# Reading a nanobody interface on a STAS domain, mutation by mutation

The starting design is a nanobody that lies across a largely helical face of its target, a STAS domain-containing protein from Micromonosporaceae. All structures and binding effects described here are predicted by computation, and none is measured in a laboratory.

Target sequence: MTDQWVSFSKRGVAETVHLRGEIDLANAHDIGRAVVARTTLAEAVLIDLTAVSFLDSAGVRLLDLIVGDLDERGKPIRLVVGERGAARMTLQLCAFRNDLFAIDLDHAADELGG

Starting nanobody: EVQLVESGGGVVQPGGSLRLSCAASGFTISDDIMYWYRQAAGIERELIASIDFNGITDYVDSVKGRFTISRDNSENTMYLQMNSLRAEDTGLYYCASDDFRYFLAGNGLIKYWGQGTLVTVSS

Predicted complex (target, then binder):
């Protein structure tokens, strides 16, 4: 069951993806399938990474592919990483697009829906 | 060899209904996310509806409440029930499927496309 690592809600016009726990090679495929299934028709996407405790190279690649697909289709996306956190650190070390970073869900949702 | 074959298109008056079918061969549709796209003349294809491997459906706002996507796994066929049709619904309707391994390889989301079936809504 993927719902221990991922859940979904709507915040304004954005489909919000809540990731949690450790995201690694063992679960990235199942998480990725669930995320793609719920975000393909979204007008805007928020990926909430604030509860992620570990993110390895498989998780980073997954995020990169999802962001790339949404970006190519012109869908606004933000990654909510907080001010400090495991996901923020890993993504910064990987030179991930920090122009997509947000520190909280409300501000990010306003930027996408506003 | 994978094929997606759409059928059920036709000419209908505003307010009318049509049911489109997408028969799949060469793969099992319940394993993938299946999609309906439409393309009006002179514009790019737009995604309008999806059904995932758990049977969860989603729609763009312009068709919500009027269109219903479904599937019959025993017939390996997806459907689009289109009610309360409007002139702006006119276009070619395509079914499509993803392949998540194809996506993970960096190739984009949609691997397989049908040929399209024409829906014309006119008085």
């Amino acid at each position: 069951m993927t719902d221990q690592w991922v859940s979904f809600s709507k915040r304004g016009v954005a489909e919000t993806v809540h990731l949690r726990g450790e995201i690694d090679l063992a679960n990235a495929h199942d998480i990725g399938r669930a995320v793609v299934a719920r975000t393909t028709l979204a007008e805007a996407v928020l990926i909430d990474l604030t509860a992620v405790s570990f993110l390895d190279s498989a998780g980073v690649r997954l995020l990169d592919l999802i962001v790339g697909d949404l970006d190519e289709r012109g869908k606004p996306i933000r990654l909510v990483v907080g001010e400090r956190g495991a996901a923020r650190m890993t993504l910064q070390l990987c030179a991930f697009r920090n122009d997509l970073f947000a520190i909280d869900l409300d501000h990010a949702a306003d930027e996408l829906g506003g | 060899e994978v094929q997606l074959v759409e059928s059920g298109g036709g000419v209908v008056q505003p307010g009318g209904s049509l049911r489109l079918s997408c028969a799949a061969s060469g793969f099992t549709i319940s394993d993938d996310i299946m999609y309906w796209y439409r393309q009006a003349a002179g514009i790019e294809r737009e995604l309008i509806a999806s059904i995932d491997f758990n049977g969860i459906t989603d729609y763009v706002d312009s068709v919500k409440g009027r269109f219903t996507i479904s599937r019959d796994n025993s017939e390996n066929t997806m459907y689009l029930q289109m009610n309360s049709l409007r002139a702006e619904d006119t276009g070619l309707y395509y079914c499509a499927s993803d392949d998540f391994r194809y996506f993970l390889a960096g190739n984009g989301l949609i691997k397989y496309w049908g040929q399209g079936t024409l829906v014309t809504v006119s008085s």

Residues are numbered sequentially along each chain, without an antibody numbering scheme. Target residues are labelled as such, and all others belong to the nanobody, whose binding loops are CDR1, CDR2 and CDR3.

In CDR1, Asp31 makes a backbone hydrogen bond to target Arg33, Ile33 rests on target Val36 and Ala37, and Tyr35 meets target Thr40. Framework Leu47 covers target Thr40 and Leu41. In CDR2, Asp52, Phe53 and Asp58 touch target Ala37, Arg33 and Leu41, respectively.

In CDR3, Phe100 lies along target His29, Gly32 and Arg33, and Phe103 against target Val36, Leu65, Ile66 and Asp69. Leu104 makes a backbone hydrogen bond to target Arg61, and Leu109 leans on target Val36. This design is the first running best.

## Design 1

Problem: What do Asp52Ser and Asp58Pro do together in CDR2?

Solution: They are predicted to be tolerated, leaving binding about unchanged, so the running best stays. The shorter Ser52 only grazes target Ala37, proline keeps the contact with target Leu41, and Phe103 loses target Val36. Neither carboxylate appears essential here.

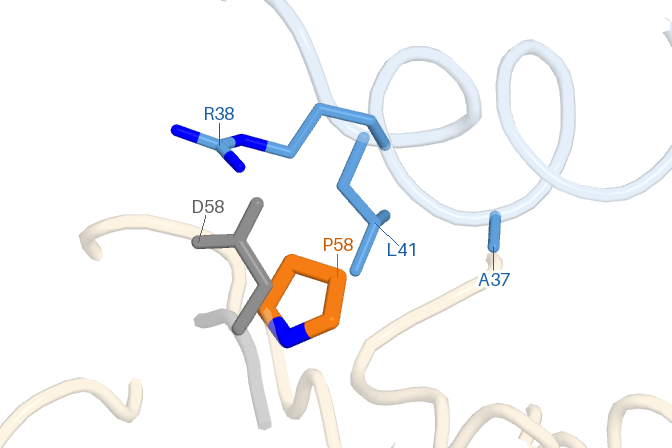
Asp58Pro beside target Ala37, Arg38 and Leu41, with the old side chain gray, the new one orange and target residues blue. Here and below, any dashes link polar atoms that lie close in one sampled model; the text goes by what most predictions agree on, which may be fewer bonds.

## Design 2

Problem: How does Phe100Trp, in CDR3, fare alone?

Solution: The mutation is predicted to be damaging and is dropped. Phenylalanine fits against target His29, Gly32 and Arg33, whereas the tryptophan design cannot be placed reliably. The larger ring may be hard to accommodate with the rest of the loop as it stands.

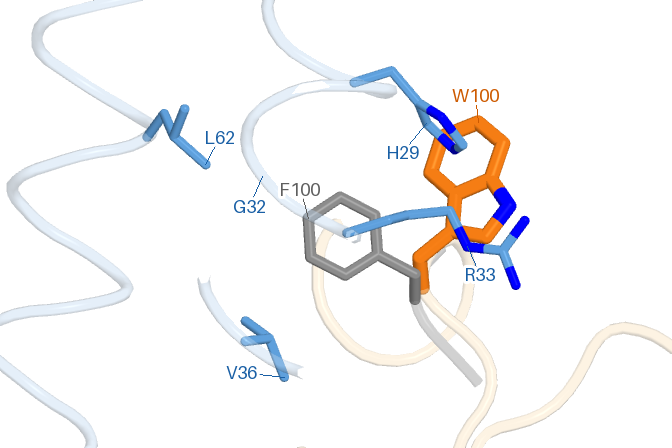
Phe100Trp laid onto the earlier design's pose, near target His29, Gly32, Arg33 and Val36.

## Design 3

Problem: Ala105Asp adds a negative charge to CDR3. What follows?

Solution: It is predicted to be advantageous, and this design becomes the running best. Both alanine and aspartate only brush target Arg61, so direct contacts do not explain the gain. Longer-range attraction to the positive arginine is one possibility.

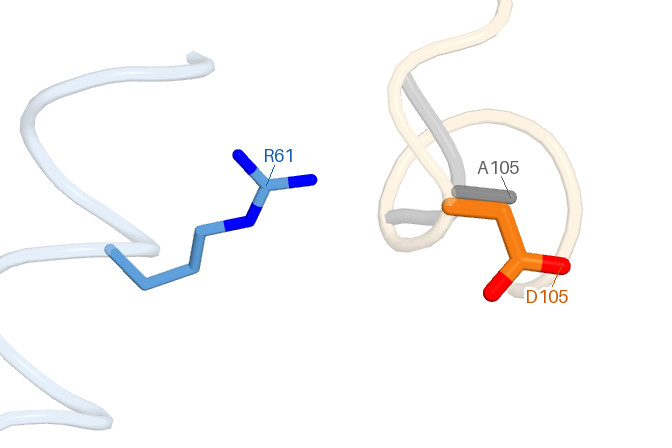
Ala105Asp next to target Arg61.

## Design 4

Problem: Tyr35Gln, Phe53Trp and Leu104Gln alter all three loops. What is their joint effect?

Solution: The set is predicted to be severely damaging. In the running best, Tyr35 meets target Thr40, Phe53 covers target Arg33 and Ala37, and Leu104 touches target His29 while bonding to target Arg61. The new design has no dependable pose. Polar glutamines may weaken the packing, but no single mutation can be blamed.

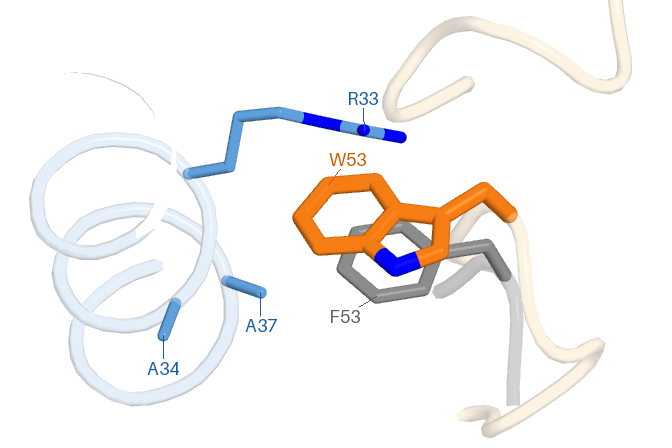
Phe53Trp with target Arg33, Ala34 and Ala37.

## Design 5

Problem: What happens when Phe103Trp enlarges a CDR3 ring?

Solution: This is predicted to be highly damaging, and the running best stands. Phenylalanine nestles among target Val36, Leu65, Ile66 and Asp69, but with tryptophan no clear binding arrangement emerges. The bulkier ring probably cannot simply take over the same seat.

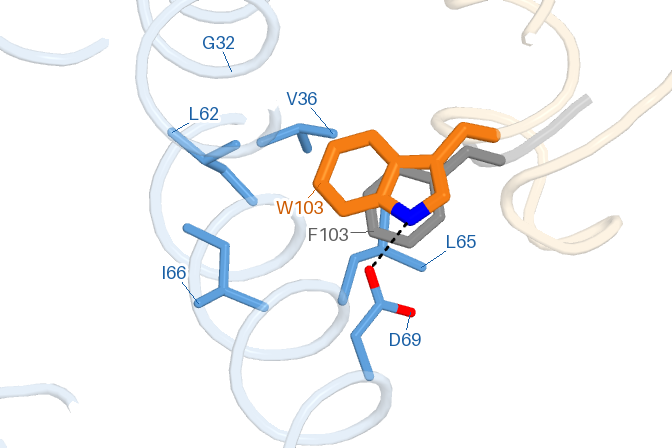
Phe103Trp among target Val36, Leu65, Ile66 and Asp69.

## Design 6

Problem: How does Tyr35Gln in CDR1 combine with Leu104Gly and Leu109Lys in CDR3?

Solution: Together they are predicted to be strongly damaging. They replace the side chains touching target Thr40 and His29, and put a charge where Leu109 skims target Val36, Thr40 and Asp69. The resulting placement is uncertain. Lost hydrophobic surface and a loop loosened by glycine could both contribute.

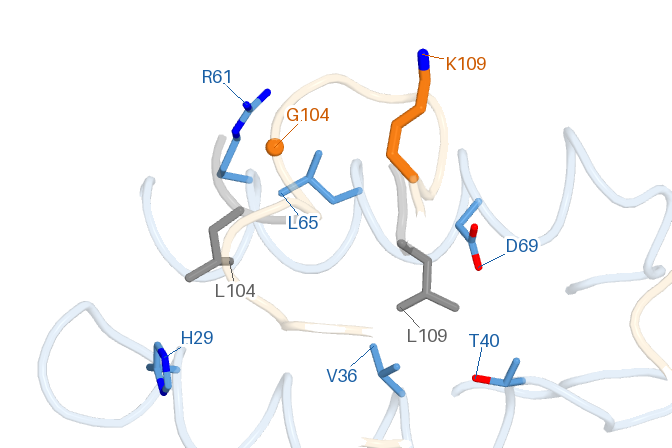
Leu104Gly and Leu109Lys overlaid on the earlier pose, with target His29, Val36, Thr40, Arg61 and Asp69.

## Design 7

Problem: What is the effect of Asp31Ala in CDR1?

Solution: It is predicted to be severely damaging. Asp31 bonds to target Arg33 through backbone atoms, which alanine also has, so that contact does not explain why the design lacks a reliable pose. The aspartate may shape the loop or attract the arginine from a distance.

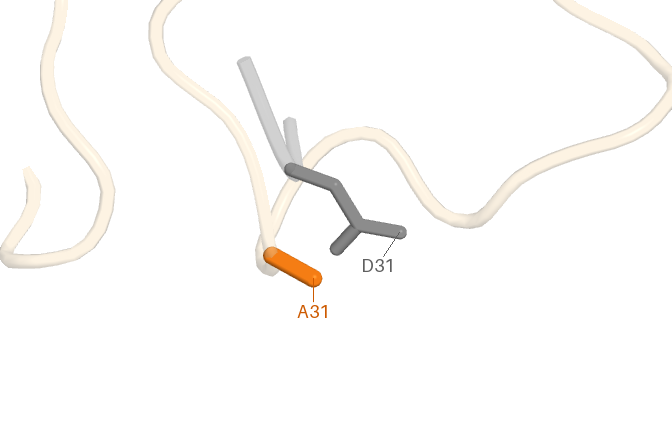
A close view of Asp31Ala, with no target residue near enough to be drawn.

## Design 8

Problem: Ile33Val in CDR1 accompanies Phe103Ile and Leu104Asp in CDR3. How does the design compare?

Solution: This combination is predicted to be very damaging and is set aside. It shortens the side chain on target Val36 and Ala37, removes the ring against target Leu65 and Ile66, and puts a charge in place of the leucine beside target His29. No trustworthy pose results, so reduced nonpolar packing is only a plausible cause.

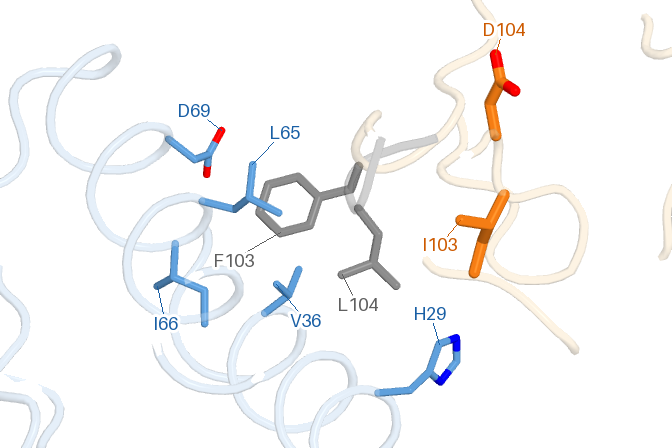
Phe103Ile and Leu104Asp placed on the earlier pose, near target His29, Val36, Leu65, Ile66 and Asp69.

## Design 9

Problem: What comes of making Phe100Trp, Phe103Trp and Ile110Tyr together in CDR3?

Solution: They are predicted to be strongly advantageous, and all three enter the running best. The pose shifts. Trp100 keeps target His29, Gly32 and Arg33 and adds target Val36. Trp103 retains target Leu65 but otherwise occupies a new site, formed by target Ala28, His29, Arg61 and Leu62. Leu104 now settles against target Ala58 and Arg61, while position 110 makes no lasting contact before or after.

Each tryptophan alone is predicted to be damaging, which suggests that the mutations cooperate, letting the broad rings spread across the helices in a new arrangement. An indirect role for Tyr110 cannot be excluded.

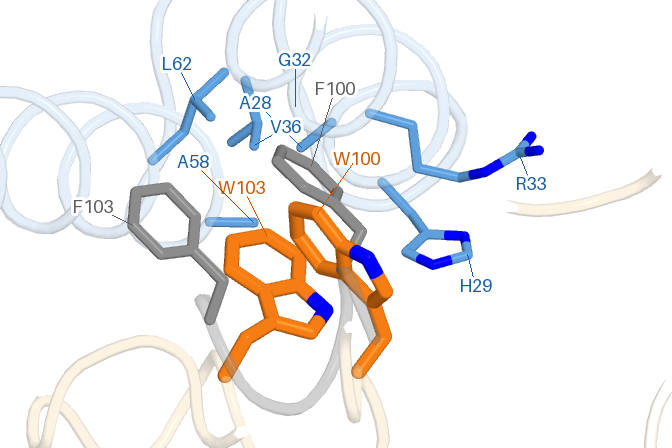
Phe100Trp and Phe103Trp, with the old binder laid onto the new pose, beside target Ala28, His29, Gly32, Arg33, Val36 and Leu62.

## Design 10

Problem: Trp103Gln puts an amide into CDR3. With what result?

Solution: The swap is predicted to be severely damaging. Of the tryptophan's partners, glutamine keeps only target Leu65. The nanobody shifts, and Tyr35 and Tyr37 form hydrogen bonds to target Asp69 and Glu72, respectively. However, Asp31 loses target Arg33, Ile33 loses target Ala37 and Tyr35 loses target Thr40. The large ring appears to anchor the pose of the running best.

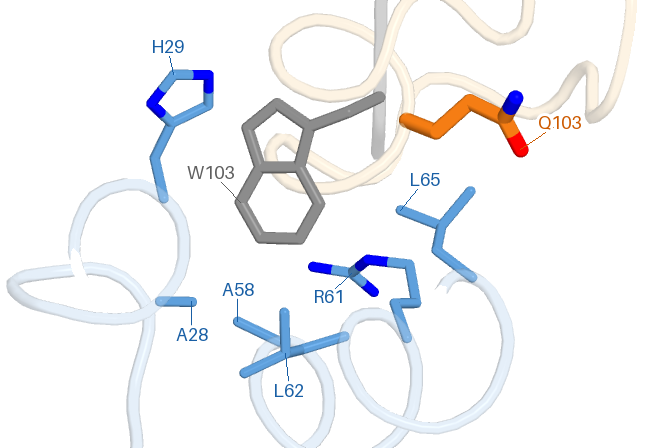
Trp103Gln amid target Ala28, His29, Arg61, Leu62 and Leu65.

## Design 11

Problem: How do Phe53Met and Asp58Glu in CDR2 fare with Leu104Val in CDR3?

Solution: They are predicted to be damaging and are not kept. Met53 holds target Arg33 but loses target Ala37, while Glu58 still meets target Leu41. Val104 preserves the backbone hydrogen bond but gives up packing against target Ala58 and Arg61, and Leu109 leaves target Val36. Thinner packing at several sites probably adds up.

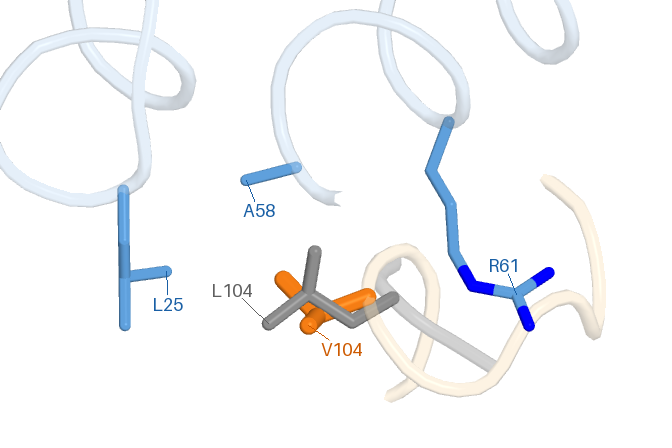
Leu104Val near target Leu25, Ala58 and Arg61.

## Design 12

Problem: What does Leu104Trp, another tryptophan in CDR3, do?

Solution: It is predicted to be highly damaging. Trp104 keeps the leucine's contacts and spreads onto target Ala28, His29, Leu62 and Leu65, the surface Trp103 already uses. Trp103 loses target Ala28 while gaining target Gly32 and a hydrogen bond to target Asp69. Phe53 gains target Ala34, but Trp100 comes off target His29 and Gly32. The extra ring seems to make its contacts by displacing its neighbours.

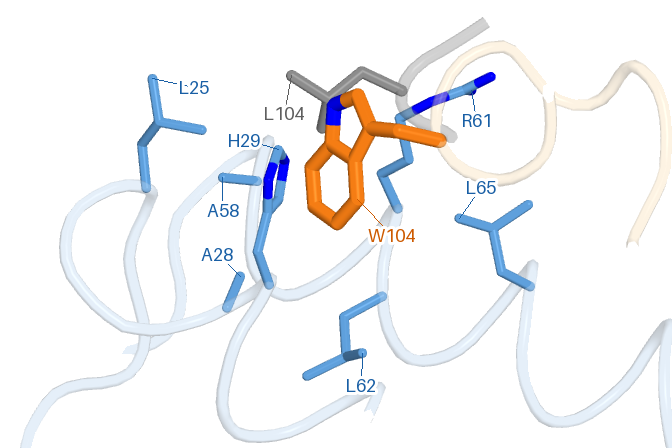
Leu104Trp with target Ala28, His29, Ala58, Arg61, Leu62 and Leu65.

## Design 13

Problem: What is the outcome of pairing Trp100Phe with Asn107Leu in CDR3?

Solution: The pair is predicted to be strongly damaging. Phe100 touches target Arg33 and Val36 and makes a backbone hydrogen bond to target His29, but no longer covers target Gly32. Trp103 moves from target Ala28, His29 and Arg61 toward target Gly32 and Val36, and Leu104 picks up target Ala28. Position 107 has no stable contact either way. The tryptophans may hold each other in place, although Asn107Leu could also disturb the loop.

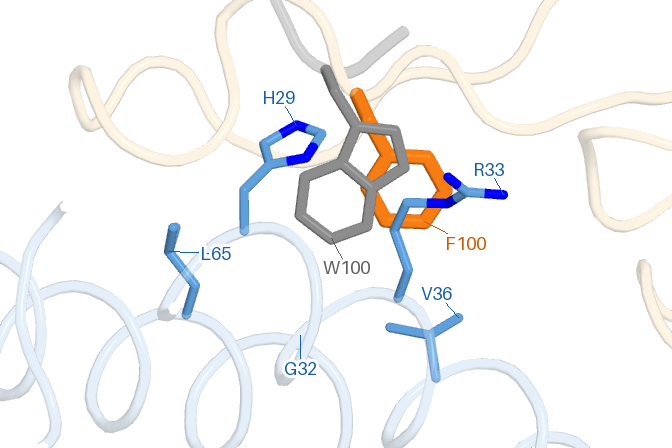
Trp100Phe against target His29, Gly32, Arg33, Val36 and Leu65.

## Design 14

Problem: Phe53Trp enlarges a CDR2 residue while Leu109Val shrinks one in CDR3. What is the net effect?

Solution: The change is predicted to be damaging, so the running best remains. Trp53 adds target Ala34 to the phenylalanine's contacts. Val109 keeps target Leu65, but both it and Ile33 lose target Val36. Uncovering that hydrophobic residue may outweigh the added contact.

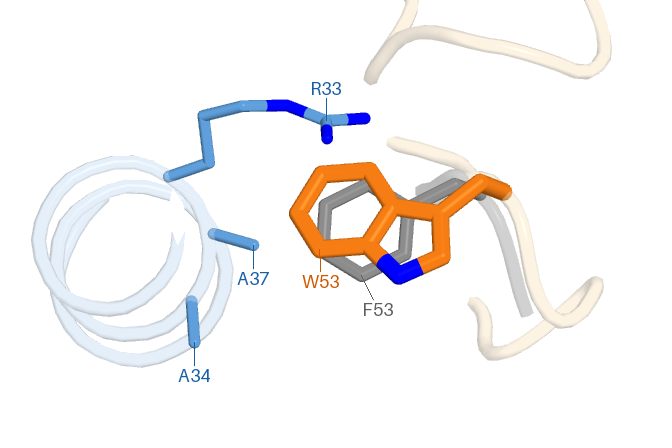
Phe53Trp alongside target Arg33, Ala34 and Ala37.

## Design 15

Problem: Asp32Gln in CDR1 and Asp58Lys in CDR2 replace two acidic residues. How does the design respond?

Solution: The mutations are predicted to be advantageous, and both join the running best. Position 32 only grazes target Arg33 in either form. Where Asp58 leans on target Leu41, Lys58 lies against target Thr40 and hydrogen-bonds to the backbone of target Ala37, Arg38 and Thr40. Framework Val60 gains target Leu41, while Tyr35 loses target Thr40.

Lysine's long, positive side chain suits the exposed carbonyls at the end of a helix. That is a plausible source of the gain, though neither mutation is tested alone.

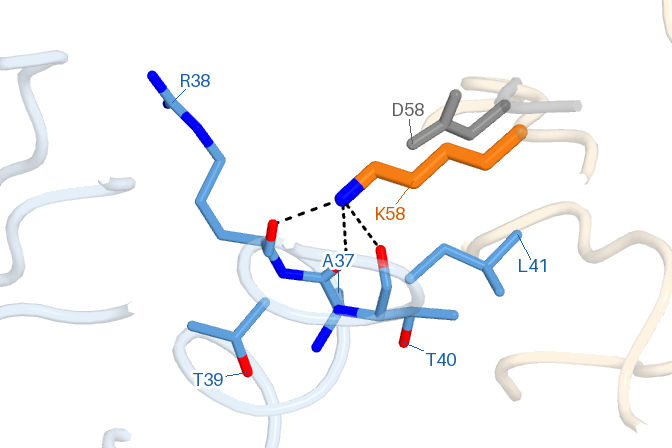
Asp58Lys beside target Ala37, Arg38, Thr39, Thr40 and Leu41.

## Design 16

Problem: What do Ser50His and Lys58Thr in CDR2 do alongside Trp100Glu in CDR3?

Solution: They are predicted to be severely damaging and are discarded. Histidine adds bulk where Ser50 just reaches target Thr40, threonine lacks lysine's reach to the target backbone, and glutamate replaces a ring spanning target His29, Gly32, Arg33, Val36 and Leu65. With no settled pose, any of these could be responsible.

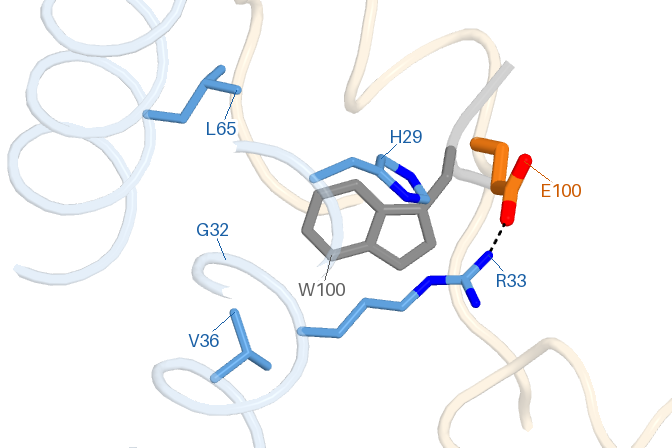
Trp100Glu near target His29, Gly32, Arg33, Val36 and Leu65.

## What this target wants

Design 15 is the overall best and is predicted to bind far better than the start. It carries Asp32Gln, Asp58Lys, Phe100Trp, Phe103Trp, Ala105Asp and Ile110Tyr, and its interface is modelled with confidence.

Final nanobody: EVQLVESGGGVVQPGGSLRLSCAASGFTISDQIMYWYRQAAGIERELIASIDFNGITKYVDSVKGRFTISRDNSENTMYLQMNSLRAEDTGLYYCASDDWRYWLDGNGLYKYWGQGTLVTVSS

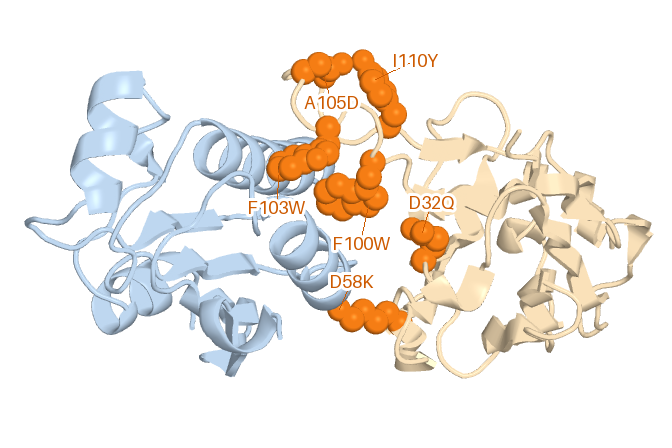
The whole final complex, with the target pale blue, the binder pale orange and side chains that differ from the start as orange spheres.

The predictions favor a broad aromatic core, with Trp100 and Trp103 together covering the helical surface around target His29, Val36 and Leu65. Around it they favor moderately sized hydrophobic residues: Leu104 against target Ala58 and Arg61, Ile33 and Leu109 on target Val36, and Phe53 over target Arg33 and Ala37.

At the edges, the favored design has Lys58 reaching the target backbone at the helix end, Leu47 and Val60 covering target Leu41, and aspartates at 31 and 105 toward target Arg33 and Arg61. Gln32 and Tyr110 are carried along without evidence of their separate value.

The predictions argue against removing Asp31, introducing only one of the core tryptophans, making the core polar, or crowding it with tryptophan at 104. Combinations that shorten the surrounding hydrophobic side chains also fare poorly. An added contact seems useful only if the neighbouring residues remain well seated.